Researcher: How does a small binder grip a helical surface where greasy leucine, isoleucine and methionine side chains lie among charged lysines and glutamates? The target is a bacterial DUF3387 domain-containing protein, and every substitution is in an 81-residue minibinder.

Target sequence: MAKKGKTDPTPTEAQVEQYEMLYPILTNLLVETKELSKKKPDNPLNKLKVQMVNKILLQVKDVLANDPALQFLDMLDDETLPSNSDAVFIIAQYEAAMEQFRSKHYYQDKNTYKMRWHTK

Starting binder: SDEMEELYEELKELLENLNDDNSDEFIEVFSKFMDYITSKQITELMKFAIRFLFSDTDDEEEYEELLEKLEDELDEIEEEN

Predicted starting complex, target first:
Amino acid sequence: MAKKGKTDPTPTEAQVEQYEMLYPILTNLLVETKELSKKKPDNPLNKLKVQMVNKILLQVKDVLANDPALQFLDMLDDETLPSNSDAVFIIAQYEAAMEQFRSKHYYQDKNTYKMRWHTK
Amino acid sequence: SDEMEELYEELKELLENLNDDNSDEFIEVFSKFMDYITSKQITELMKFAIRFLFSDTDDEEEYEELLEKLEDELDEIEEEN
Repeated sequence: MAKKGKTDPTPTEAQVEQYEMLYPILTNLLVETKELSKKKPDNPLNKLKVQMVNKILLQVKDVLANDPALQFLDMLDDETLPSNSDAVFIIAQYEAAMEQFRSKHYYQDKNTYKMRWHTK
Repeated sequence: SDEMEELYEELKELLENLNDDNSDEFIEVFSKFMDYITSKQITELMKFAIRFLFSDTDDEEEYEELLEKLEDELDEIEEEN
């Protein structure tokens, strides 16, 4: 099903480059946060971890600056400090948004059969 | 690149000696690396830093093992350059 993005413009080459570098970092972050949550789901993340996560999430929001999903993406609160399980929930939303972003703009070229990004 | 090498050495030093007194400095350096994610090498270093900090281990043997893995990853990154 072709996605029509009236408010969802095609990414620039710079956004794609940022996406490609950032996505493995975000995926790794989610894996590590899930492991922490399995051990101690109700323990709060310390402030350093929250600040680190938020630096990563902010970059994800930059990649998704024109994507409709942005309006649903929250940062972690570095004052009240979320639990490990709450952090997993939040970070997972970013990963899902990044996967959806890729699915909308990443396609197989019918002539070469290589995967390509639609870019401006 | 000289700027990236200086940040790299600073990040390594902060990770090896991380404590309550230098955590703000660590975040500043980490943030600068996030601004410079332009290579696979930096991406792998960031993934390792996350794993190192999120391990939350009290086991001295596990901690030393993680430090050895960090040194191995850093050496491997330097050899690829």

Modeller: It has to cover the hydrocarbon while giving nearby charges water or a partner. The starting design lays its second and third helices across the site. All structures and outcomes here are computed predictions, not measurements. Each mutant is compared with the parent sequence, meaning the best design so far.

Researcher: What is the expected binding outcome of Arg51 to Lys?

Modeller: Probably improved binding. Arg51, in the third helix, rests against the target's Glu32. Lysine keeps that contact and adds a salt bridge. Both are positive, so lysine may simply place its charge better. This mutant becomes the parent sequence.

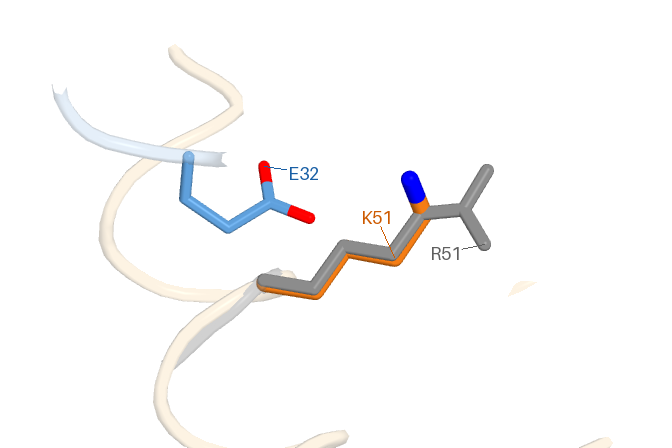
Arg51 to Lys beside the target's Glu32, with the old side chain gray, the new one orange and target residues blue. The close-ups each come from a single predicted structure, whose polar contacts are dashed; some don't hold up in repeat predictions, and the text doesn't count them.

Researcher: Would adopting Phe54 to Ile improve our predicted hit?

Modeller: No, it's a setback. Phe54, late in the third helix, lies against the target's Leu29, Glu32, Thr33, Leu36, Lys49 and Met52. Isoleucine loses Thr33, Leu36 and Met52. A new backbone hydrogen bond to Lys49 and a salt bridge from binder Asp56 to target Lys40 apparently cannot replace the ring's reach. Phe54 stays.

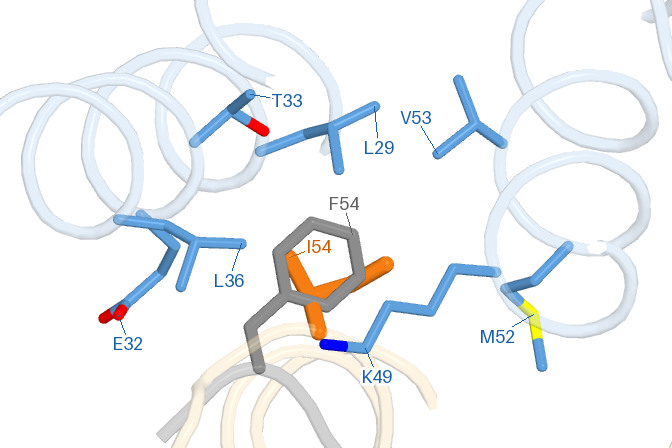
Phe54 to Ile among target residues including Leu29, Leu36 and Met52.

Researcher: Any predicted binding penalty from Leu53 to Arg?

Modeller: None; it's a bonus. At this third-helix position, arginine keeps leucine's contacts with the target's Leu48 and Met52 but leaves Lys49. Elsewhere, binder Ser39 and Ile42 gain target Met21, while binder Phe26 and Phe30 lose Met52. These mixed changes give no clear cause. Arg53 is carried forward.

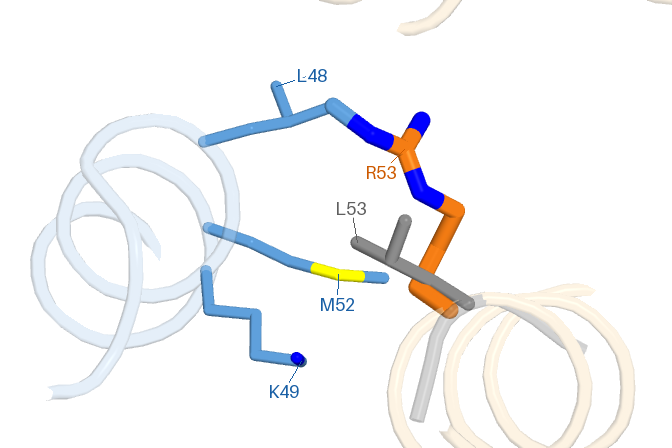
Leu53 to Arg with the target's Leu48, Lys49 and Met52.

Researcher: Would you expect Ile27 to Val to loosen the binder's hold?

Modeller: No, the predicted hold is about the same. Ile27, in the second helix, touches the target's Leu48 and Lys55, whereas the shorter valine only grazes Lys55. Those contacts seem to contribute little. The parent sequence keeps isoleucine.

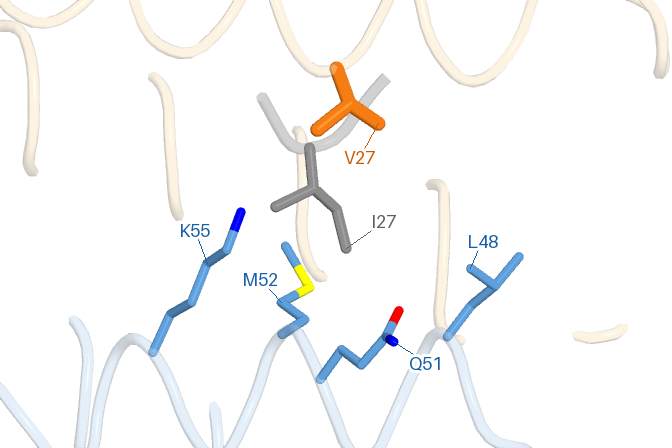
Ile27 to Val near the target's Leu48, Gln51, Met52 and Lys55.

Researcher: Judge Lys47 to Ile: does modelled binding drop?

Modeller: Yes, steeply. The binder's Lys47, midway along the third helix, lies against target Asn28, and the mutant has no reliable placement. A flexible chain with a charged tip may suit that polar neighbor better than branched hydrocarbon does. Lysine stays.

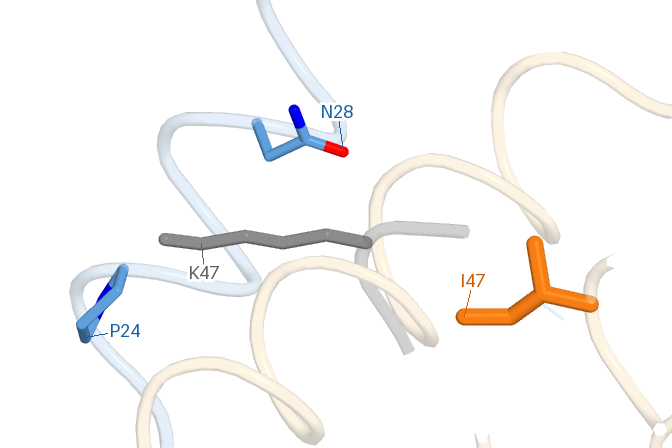
Lys47 to Ile, laid onto the earlier design's pose, with the target's Pro24 and Asn28.

Researcher: Does Phe54 to Ser show enhanced predicted affinity over the parent sequence?

Modeller: No, greatly diminished. The ring now contacts the target's Leu29, Leu36, Lys49 and Val53. With serine, no convincing complex emerges, presumably because a small polar group leaves that greasy patch unfilled. The substitution is dropped.

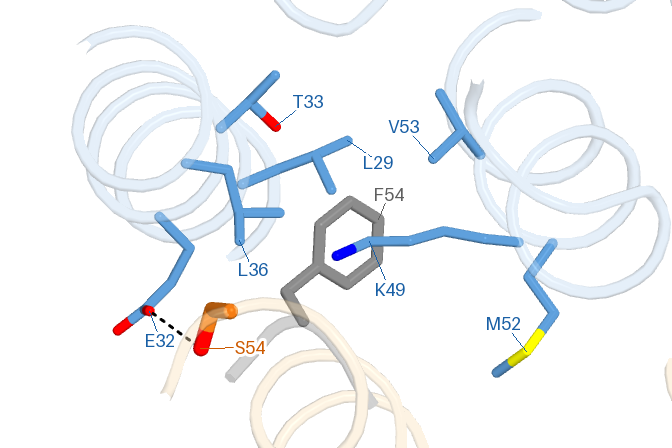
Phe54 to Ser among target residues including Leu29, Leu36 and Val53.

Researcher: What binding outcome is expected for Phe54 to Tyr?

Modeller: Probably much weaker binding. Tyrosine retains the ring that meets the target's Leu29, Leu36, Lys49 and Val53, yet the binder's position becomes uncertain. The added hydroxyl may lack room, or a hydrogen-bond partner to replace water. Phenylalanine remains.

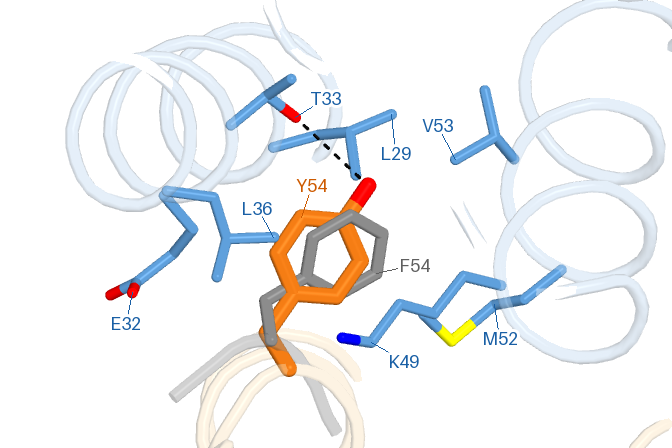
Phe54 to Tyr with the target's Leu29, Leu36, Lys49, Val53 and neighbors.

Researcher: Would swapping the parent sequence for the Ala49 to Val mutant improve the hit?

Modeller: Yes, a predicted improvement. The binder's Ala49, in the third helix, scarcely reaches target Met52, while valine sits properly against it. The extra methyl groups plausibly fill a small gap beside that nonpolar side chain. Val49 joins the parent sequence.

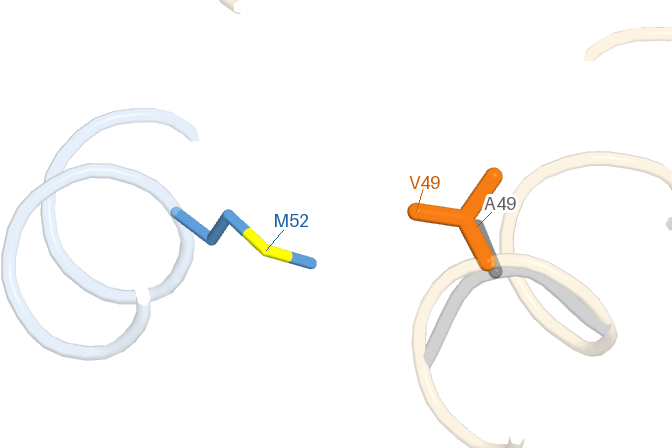
Ala49 to Val beside the target's Met52.

Researcher: Is there a binding penalty from Val49 to Ile?

Modeller: Yes, a large predicted penalty. Although bigger, isoleucine only brushes target Met52. The binder's Phe26, Ile27 and Phe30 meet Met52 instead, and its Leu18, Asp24 and Ser39 lose their respective contacts with target Leu48, Gln51 and Met21. The space seems sized for valine, which stays.

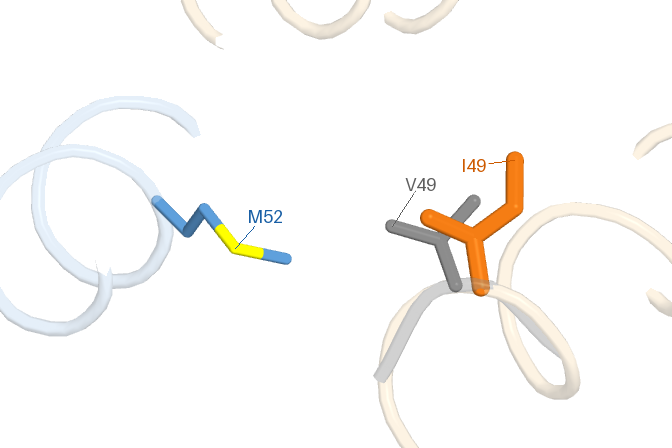
Val49 to Ile beside the target's Met52.

Researcher: Should Ser39 to Val loosen the hold?

Modeller: Yes, the modelled hold loosens sharply. Both side chains touch target Met21 from the start of the third helix. With valine, however, binder Thr43 loses its hydrogen bond to Met21's backbone and its contact with target Ile25. Serine often stabilizes the beginning of a helix, so valine may unsettle this end. Ser39 is retained.

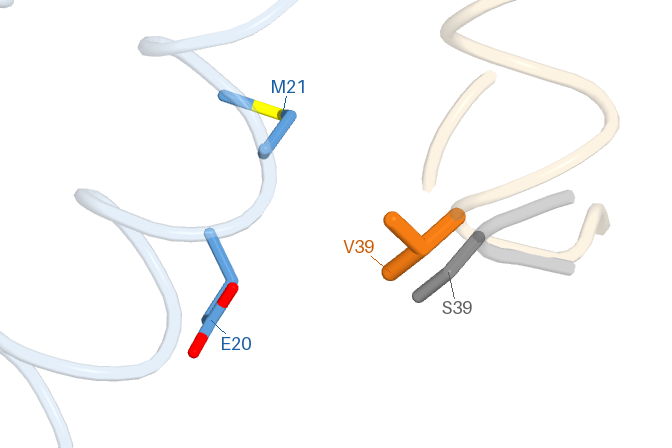
Ser39 to Val near the target's Glu20 and Met21, with the old binder laid onto the new pose.

Researcher: With Ile50 to Lys, does predicted binding fall?

Modeller: Yes, by a wide margin. Ile50, in the third helix, presses against the target's Leu29 and Glu32, and the mutant finds no dependable pose. Lysine could in principle pair with Glu32, but burying its charge by Leu29 probably costs more. Isoleucine stays.

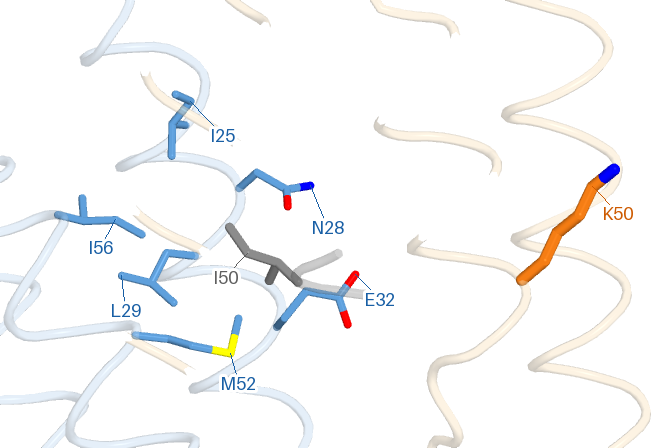
Ile50 to Lys, laid onto the earlier design's pose, among target residues including Leu29 and Glu32.

Researcher: Is predicted affinity enhanced by Ile42 to Met?

Modeller: No, diminished. Ile42, early in the third helix, touches target Met21, whereas methionine makes no lasting target contact. Binder Ser39 also loses Met21. Isoleucine's compact, branched shape may support this end better, and the parent sequence keeps it.

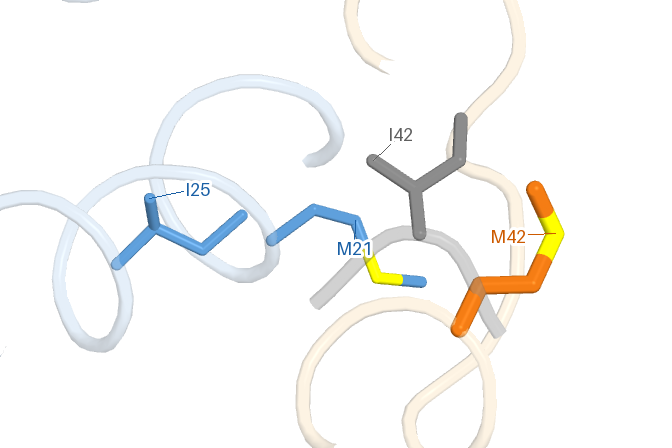
Ile42 to Met near the target's Met21 and Ile25.

Researcher: What do you expect from changing Arg53 back to Leu?

Modeller: Probably unchanged binding. Leucine keeps target Met52 but loses Leu48, while the binder's Phe26, Ile27 and Phe30 gain Met52 and its Asp24 loses a hydrogen bond to target Gln51. Arginine's earlier advantage is not evident now that Val49 is present, so its charge hardly looks essential. Arg53 stays.

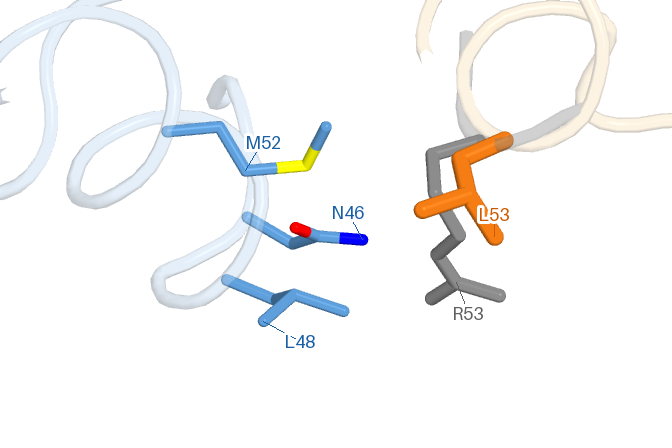
Arg53 to Leu with the target's Asn46, Leu48 and Met52.

Researcher: Would moving to the Ser23 to Phe mutant improve the hit?

Modeller: No, it's a major predicted setback. Ser23, early in the second helix, touches target Leu48 and hydrogen-bonds to Gln51. Phenylalanine trades both for Met52, and binder Asp24 also loses its bond to Gln51. The bulky ring seems to disrupt a close polar fit. Serine remains.

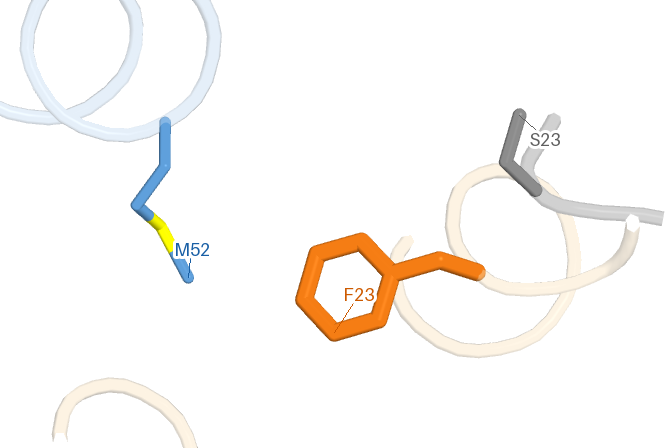
Ser23 to Phe near the target's Met52, with the old binder laid onto the new pose.

Researcher: Does Phe54 to Ala carry a binding penalty?

Modeller: Yes, a heavy one is predicted. The ring spans the target's Leu29, Leu36, Lys49, Met52 and Val53, and alanine yields no trustworthy arrangement. It is nonpolar and favors helices, so lost bulk is the likely problem. Phe54 is kept.

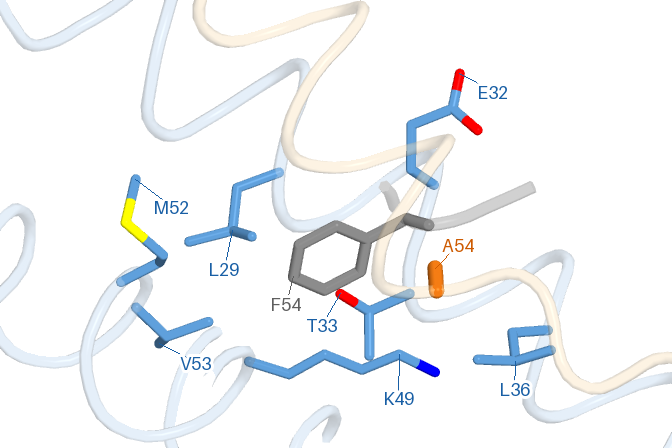
Phe54 to Ala among target residues including Leu29, Leu36, Met52 and Val53.

Researcher: Would you expect Phe54 to Gly to loosen the hold?

Modeller: Yes, it loosens greatly in the prediction. Glycine gives up the ring's contacts and only skims target Asn46. The binder shifts, and its Thr43 leaves the target's Met21, Pro24 and Ile25, suggesting that the ring helps position the whole helix. The parent sequence stands.

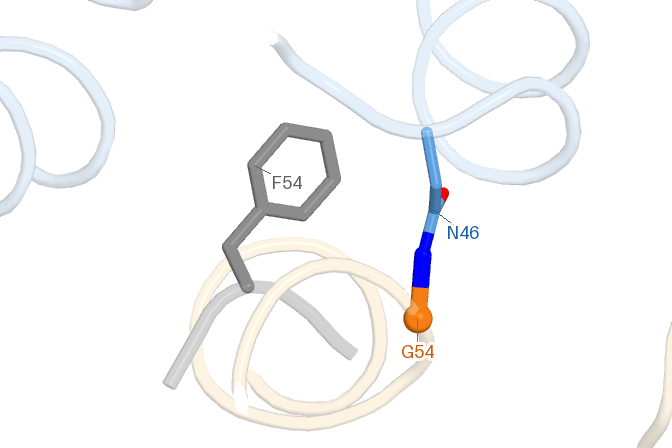
Phe54 to Gly near the target's Asn46, with the old binder laid onto the new pose.

Researcher: Judge Met34 to Glu: does binding drop?

Modeller: No, predicted binding climbs substantially. In the parent sequence, Met34 of the second helix has no consistent target contact. Glutamate forms a salt bridge with target Lys55, and binder Asp20 gains the target's Asn46 and Lys47 plus a hydrogen bond to Leu48's backbone. Turning an idle greasy side chain into a charge partner plausibly drives the gain. Glu34 is carried forward.

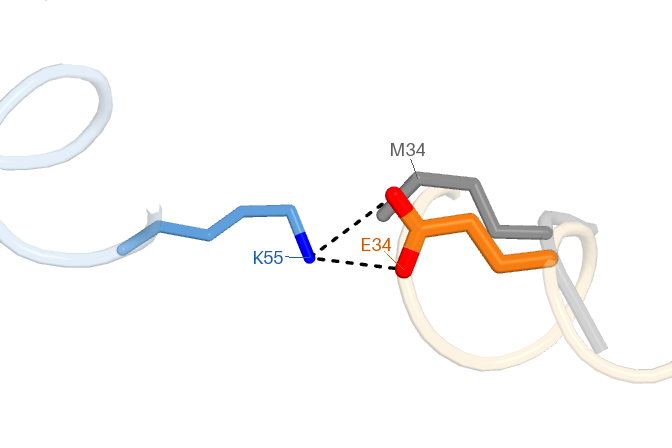
Met34 to Glu beside the target's Lys55.

Researcher: Does Ile42 to Phe enhance predicted affinity?

Modeller: No, it is much diminished. Phenylalanine keeps target Met21 and adds Ile25, but binder Asp20 loses target Lys47 and the bond to Leu48's backbone, while binder Met46 loses target Lys55. The ring may gain local contact at the expense of the wider fit. As with methionine, isoleucine's shape seems preferable, and it stays.

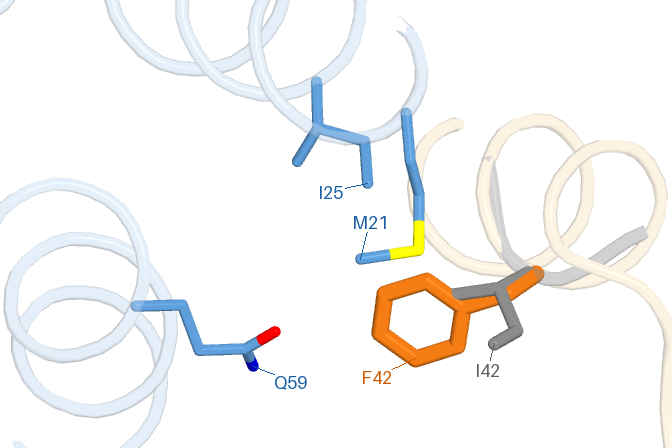
Ile42 to Phe with the target's Met21, Ile25 and Gln59.

Researcher: Which design comes out best overall?

Modeller: The one combining Arg51 to Lys, Leu53 to Arg, Ala49 to Val and Met34 to Glu. It is predicted to bind far better than the start, with a confidently modelled interface.

Final binder: SDEMEELYEELKELLENLNDDNSDEFIEVFSKFEDYITSKQITELMKFVIKFRFSDTDDEEEYEELLEKLEDELDEIEEEN

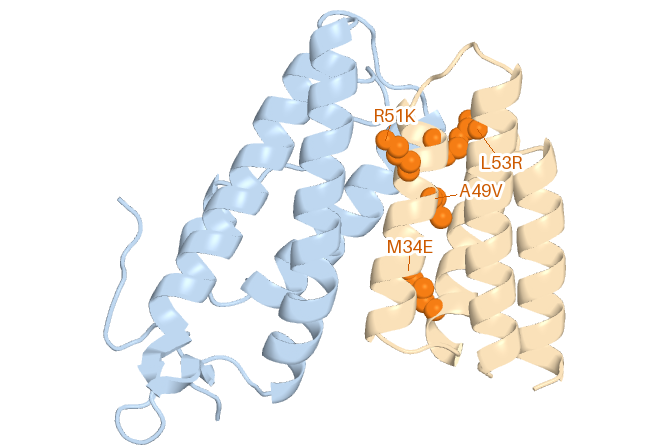
The whole final complex, with the target pale blue, the binder pale orange and side chains that differ from the start as orange spheres.

Researcher: What does this target want from a binder?

Modeller: The predictions favor a closely fitted nonpolar center on the binder's third helix: Phe54 against the target's Leu29, Leu36 and Val53, Ile50 against Leu29, Val49 against Met52, and Ile42 against Met21.

Around it, they favor opposite charges, with binder Lys51 meeting target Glu32 and binder Glu34 meeting target Lys55. They also favor small polar serines at binder positions 23 and 39, and a flexible lysine at 47 beside target Asn28. Binder positions 27 and 53 look more tolerant.

They disfavor shrinking the binder's Phe54 or adding a hydroxyl to it, placing a positive charge at 50, and adding hydrophobic bulk indiscriminately. Valine improves on alanine at 49, but isoleucine there and the greasier or larger replacements at 23, 39, 42 and 47 all weaken predicted binding.